# Side-chain swaps in an antibody Fv against a phage tail assembly protein

The target is a phage tail assembly protein from Bacillota.

Target sequence: MPDADTTEVKHEVQIINPNNILHLSKPLRNGNEELIFDWDKITGYNLIACERAAKKKDPSIMVPSLSQSYQAMVAGLAANVRYDDICGMGARDFSAACLMAQNFLLGNAET

Starting Fv, numbered sequentially along each chain: VH: QVQLVQSGAEVKKPGASVKVSCKASGYTFTDLVIHWVRQAPGQGLEWIGKILTDNGYTHFNQKFEDRATLTVDRSTSTVYMELSSLRSEDTAVYYCAKSYGSGFDYWGQGTTVTVSS VL: DIQMTQSPSSLSASVGDRVTITCRTSGNTIGRIAWYQQKPGKAPKLLIYNANSLADAVPSRFSGSGSGTDYTLTISSLQPEDFATYYCQHKLNNGVTFGGGTKVEIK

All structures and changes in binding described here are predicted by computation rather than measured.

## Heavy-chain V33Y

This variant is predicted to bind far worse than the starting design, the first reference. Heavy-chain V33, in CDR-H1, rests against target P27 and E33, whereas tyrosine yields no reliably placed complex. The ring is probably too large for the space.

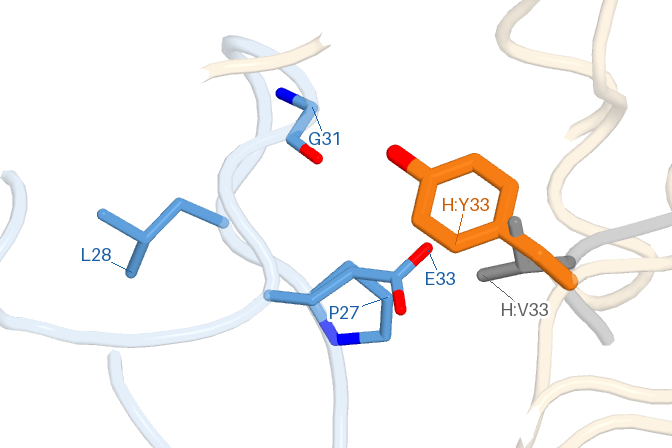
Heavy-chain V33Y near target P27, L28, G31 and E33, with the old side chain gray, the new one orange and target residues blue. In every panel, a dashed line is a polar contact in that particular model; a bond that most other predictions lack is treated as absent in the text.

## Heavy-chain Y57W + light-chain N93G

Together these swaps leave predicted binding about the same. In CDR-H2, tryptophan still lies against target N30 and G31 but loses tyrosine's hydrogen bond to the N30 backbone. In CDR-L3, glycine gives up asparagine's side-chain contacts with target N32, E33 and E34, keeping only a main-chain bond to E34. New light-chain contacts with target H23 may offset the losses. Neither swap is kept.

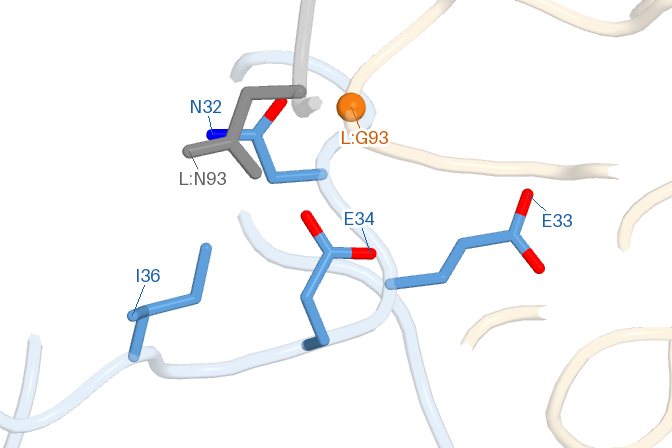
Light-chain N93G beside target N32, E33, E34 and I36.

## Heavy-chain S99G

S99G is expected neither to help nor to hurt, so the reference stands. The CDR-H3 serine's hydrogen bond to target E33 disappears, while light-chain N50 gains one to target H23. Either the serine's bond is worth little or the new contact compensates.

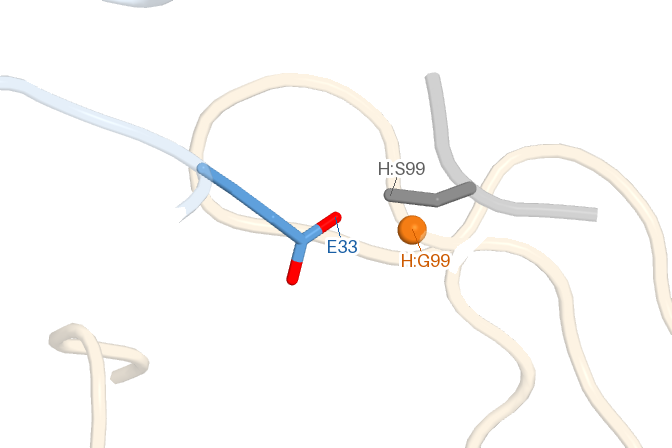
Heavy-chain S99G next to target E33.

## Heavy-chain H35F

The H35F variant is predicted to bind better and becomes the reference. The CDR-H1 histidine hydrogen-bonds to target E33, which phenylalanine only grazes. Salt bridges from heavy-chain K50 and D54 to target E33 and K26, respectively, also go, while heavy-chain L52 gains contact with target R29. These changes do not readily explain the improvement.

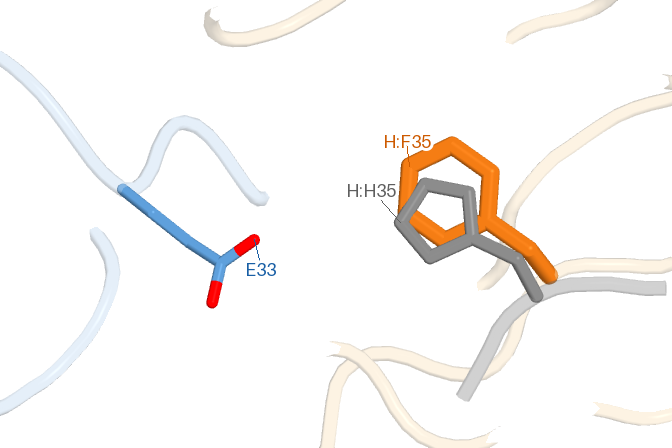
Heavy-chain H35F next to target E33.

## Heavy-chain Y57W

Made alone on the new reference, Y57W is expected to hurt. Tryptophan touches target G31 as well as N30, but the binding pose moves and light-chain R32 loses a hydrogen bond to target H23. Accommodating the larger ring may disturb the interface elsewhere.

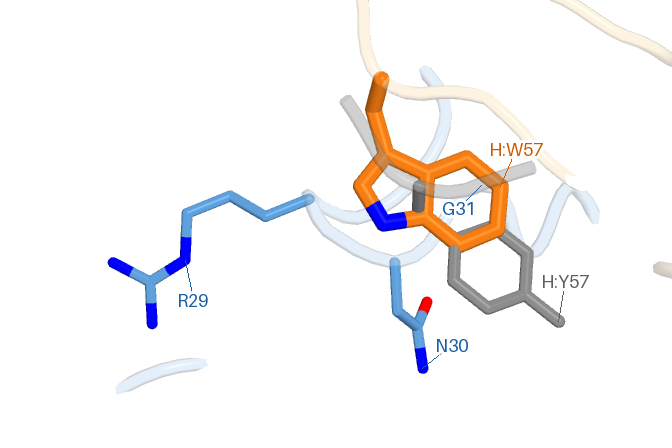
Heavy-chain Y57W near target R29, N30 and G31.

## Heavy-chain D31T + Y57M

This pair is predicted to bind worse than the reference. Threonine in CDR-H1 loses the aspartate's contact with target K26, along with a charge complementary to that lysine. Methionine still meets target N30, and heavy-chain H59 gains a bond to its backbone, but heavy-chain L52 leaves target R29. Either swap could be responsible.

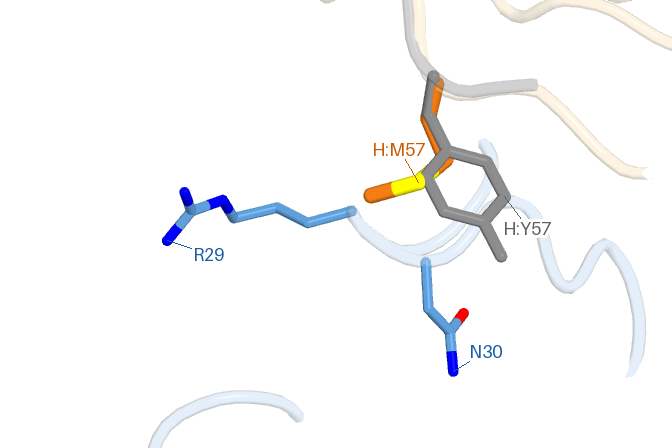
Heavy-chain Y57M near target R29 and N30, with the old binder laid onto the new pose.

## Heavy-chain V33G + Y57R

These swaps are expected to hurt greatly. The reference valine touches target P27 and E33, and the tyrosine touches N30, but the variant has no dependable pose. Glycine plausibly removes needed packing, and arginine brings positive charge near target R29, although their effects cannot be separated.

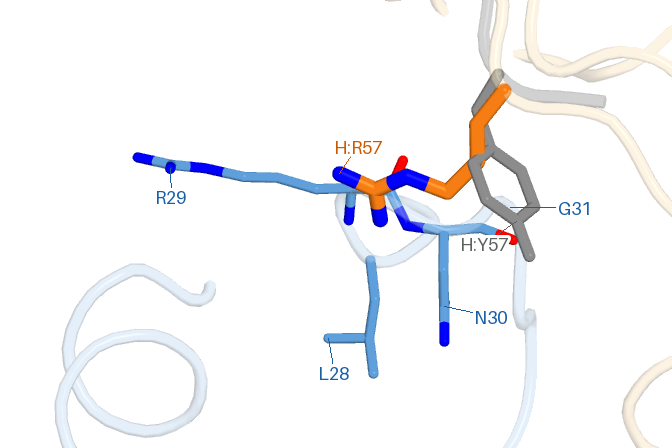
Heavy-chain Y57R laid onto the reference pose, near target L28, R29, N30 and G31.

## Heavy-chain K50R

With K50R, the Fv is predicted to bind far worse. The CDR-H2 lysine lies against target G31 and hydrogen-bonds to its backbone and to N32. Arginine preserves the charge yet gives no convincing complex, suggesting that this loop accommodates a compact amine better than a broad guanidinium group.

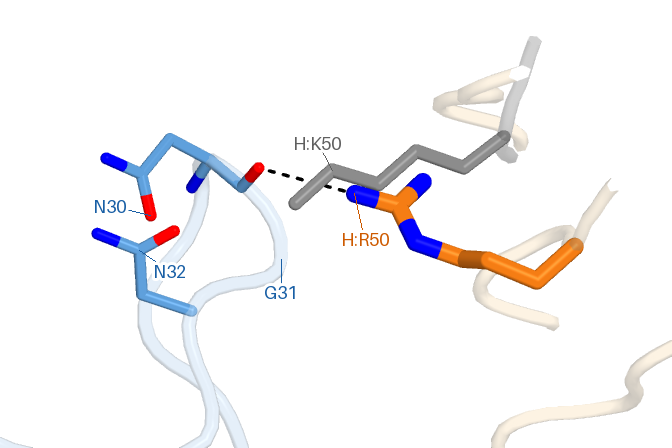
Heavy-chain K50R beside target N30, G31 and N32.

## Light-chain N93S

N93S is expected to hurt severely. Asparagine contacts target N32 and hydrogen-bonds to the backbone of E33 and E34, while the serine variant cannot be placed with confidence. Serine may be too short for those bonds. Reach alone is an incomplete explanation, however, since glycine is tolerated here alongside heavy-chain Y57W in the starting background.

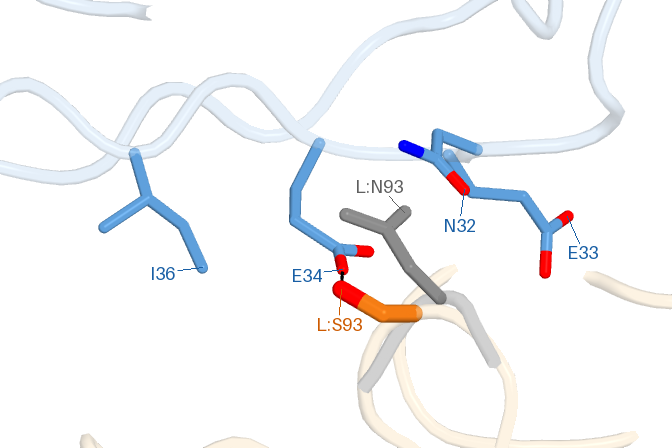
Light-chain N93S beside target N32, E33, E34 and I36.

## Light-chain G95L

G95L is expected to help, and it joins heavy-chain H35F in the reference. Neither residue makes lasting contact with the target, so the contacts offer no explanation. Leucine might restrict CDR-L3 and steady its binding residues.

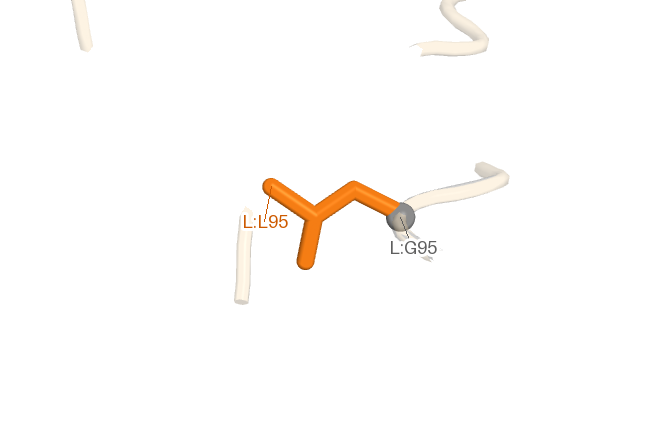
Light-chain G95L, with the old binder laid onto the new pose and no target residue close enough to draw.

## Heavy-chain S99E

The S99E variant is predicted to bind much worse. Serine hydrogen-bonds to target E33, whereas glutamate leaves no reliable pose. Because glycine is tolerated here, added bulk and repulsion between carboxylates are likelier causes than the missing bond.

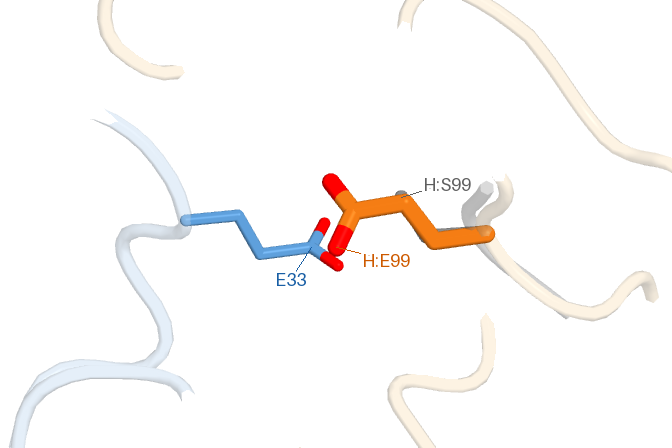
Heavy-chain S99E laid onto the reference pose, next to target E33.

## Heavy-chain G101F + light-chain I30Y

This combination is predicted to bind better, and both swaps are carried forward. In CDR-H3, glycine scarcely reaches target H23 and E34, whereas phenylalanine rests against H23. In CDR-L1, tyrosine retains isoleucine's contact with target I21, and the overall pose shifts. The rings may cover these strand residues more fully, but neither swap can be credited alone.

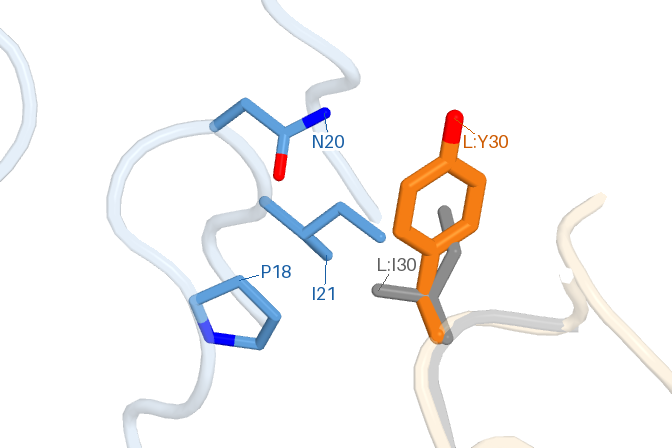
Light-chain I30Y near target P18, N20 and I21, with the old binder laid onto the new pose.

## Heavy-chain V33K

V33K is expected to hurt badly. Lysine forms a salt bridge with target E33 but gives up valine's packing against P27, G31 and E33. The pose moves, and heavy-chain K50 trades its bonds to target G31 and N32 for one to the N30 backbone. The new charge pair apparently cannot repay the loss of close fit.

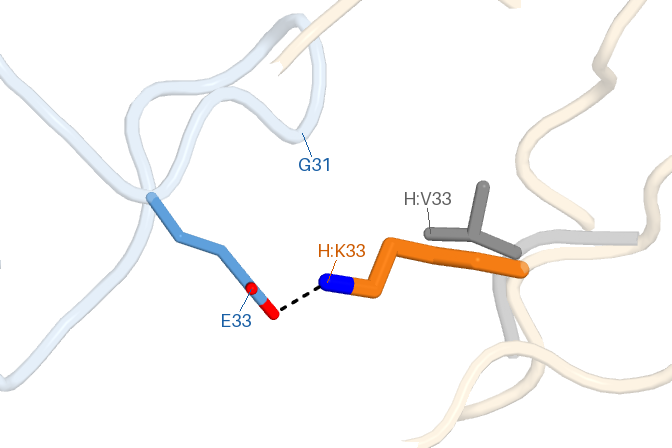
Heavy-chain V33K near target G31 and E33, with the old binder laid onto the new pose.

## Heavy-chain Y27K + S99T

Predicted binding is essentially unchanged, and the pair is not adopted. Heavy-chain position 27 has no stable target contact with either residue. Threonine keeps serine's hydrogen bond to target E33 and adds some packing, consistent with room for an extra methyl group.

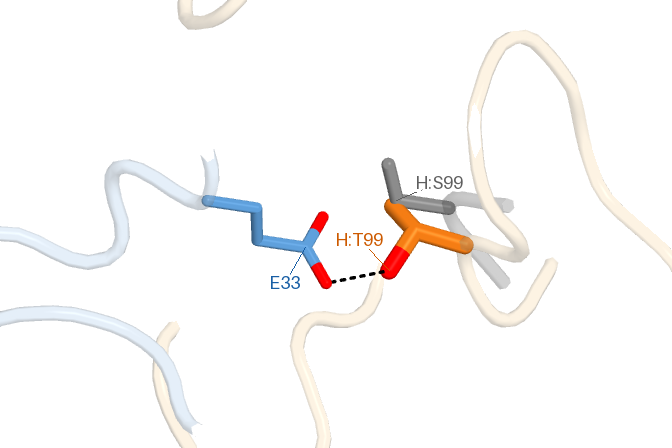
Heavy-chain S99T next to target E33.

## Heavy-chain V33E + Y100S

The variant is predicted to bind far worse, with no trustworthy pose. Glutamate replaces the valine touching target P27, G31 and E33, and would put like charges together. Heavy-chain Y100 has no persistent target contact but could support CDR-H3, so its loss may also contribute.

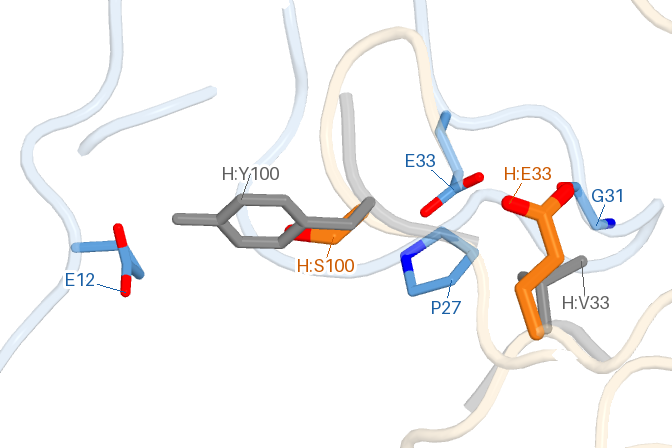
Heavy-chain V33E + Y100S laid onto the reference pose, with target E12, P27, G31 and E33.

## Heavy-chain Y27R + light-chain Y30F

These swaps are expected to make little difference and are not kept. Heavy-chain position 27 again makes no lasting contact. Light-chain F30 stays against target I21 and also touches P18, suggesting that the tyrosine hydroxyl is dispensable.

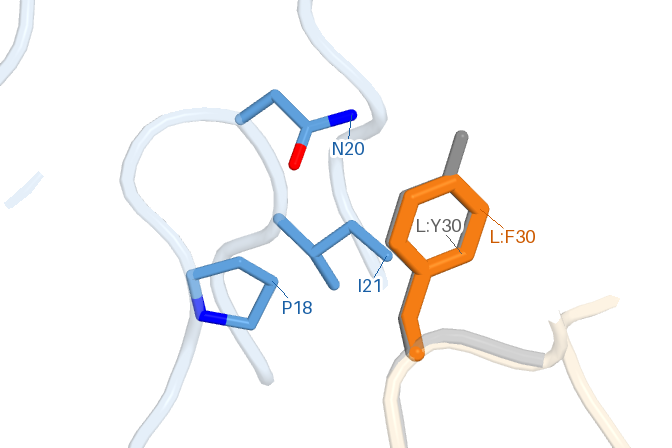
Light-chain Y30F near target P18, N20 and I21, with the old binder laid onto the new pose.

## Heavy-chain H35F + G101F with light-chain I30Y + G95L

The best design overall carries these four swaps. It is predicted to bind far better than the starting Fv, with moderate confidence in the modelled interface.

Final sequence: VH: QVQLVQSGAEVKKPGASVKVSCKASGYTFTDLVIFWVRQAPGQGLEWIGKILTDNGYTHFNQKFEDRATLTVDRSTSTVYMELSSLRSEDTAVYYCAKSYFSGFDYWGQGTTVTVSS VL: DIQMTQSPSSLSASVGDRVTITCRTSGNTYGRIAWYQQKPGKAPKLLIYNANSLADAVPSRFSGSGSGTDYTLTISSLQPEDFATYYCQHKLNNLVTFGGGTKVEIK

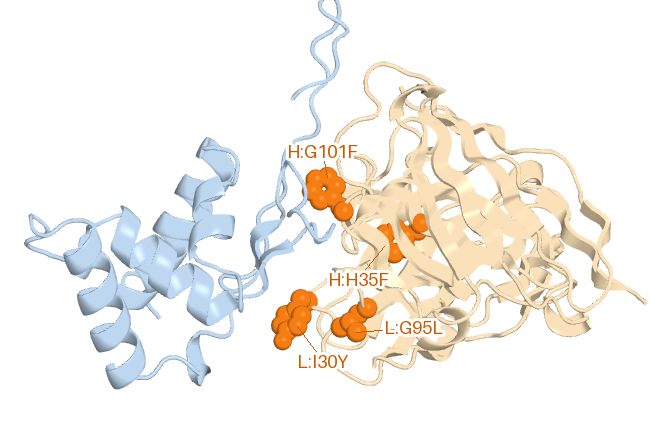
The final complex, with the target pale blue, the binder pale orange and side chains that differ from the start as orange spheres.

The predictions favor a close fit around the target loop from K26 to E33. Heavy-chain position 33 suits a small hydrophobic residue, since every variant replacing its valine is predicted to bind far worse. Heavy-chain K50 and light-chain N93 supply hydrogen bonds to the target backbone and are best retained, as is heavy-chain Y57 against target N30. Target E33 pairs with light-chain K91 and accepts serine or threonine at heavy-chain position 99, while phenylalanine is preferred to histidine at heavy-chain position 35.

Beside the loop, the predictions favor aromatic residues at heavy-chain position 101 and light-chain position 30, taken together, over target H23 and I21. They also favor leucine at light-chain position 95, outside direct contact. They argue against bulk or charge at heavy-chain position 33, acidic side chains facing target E33, and the seemingly mild swaps heavy-chain K50R and light-chain N93S.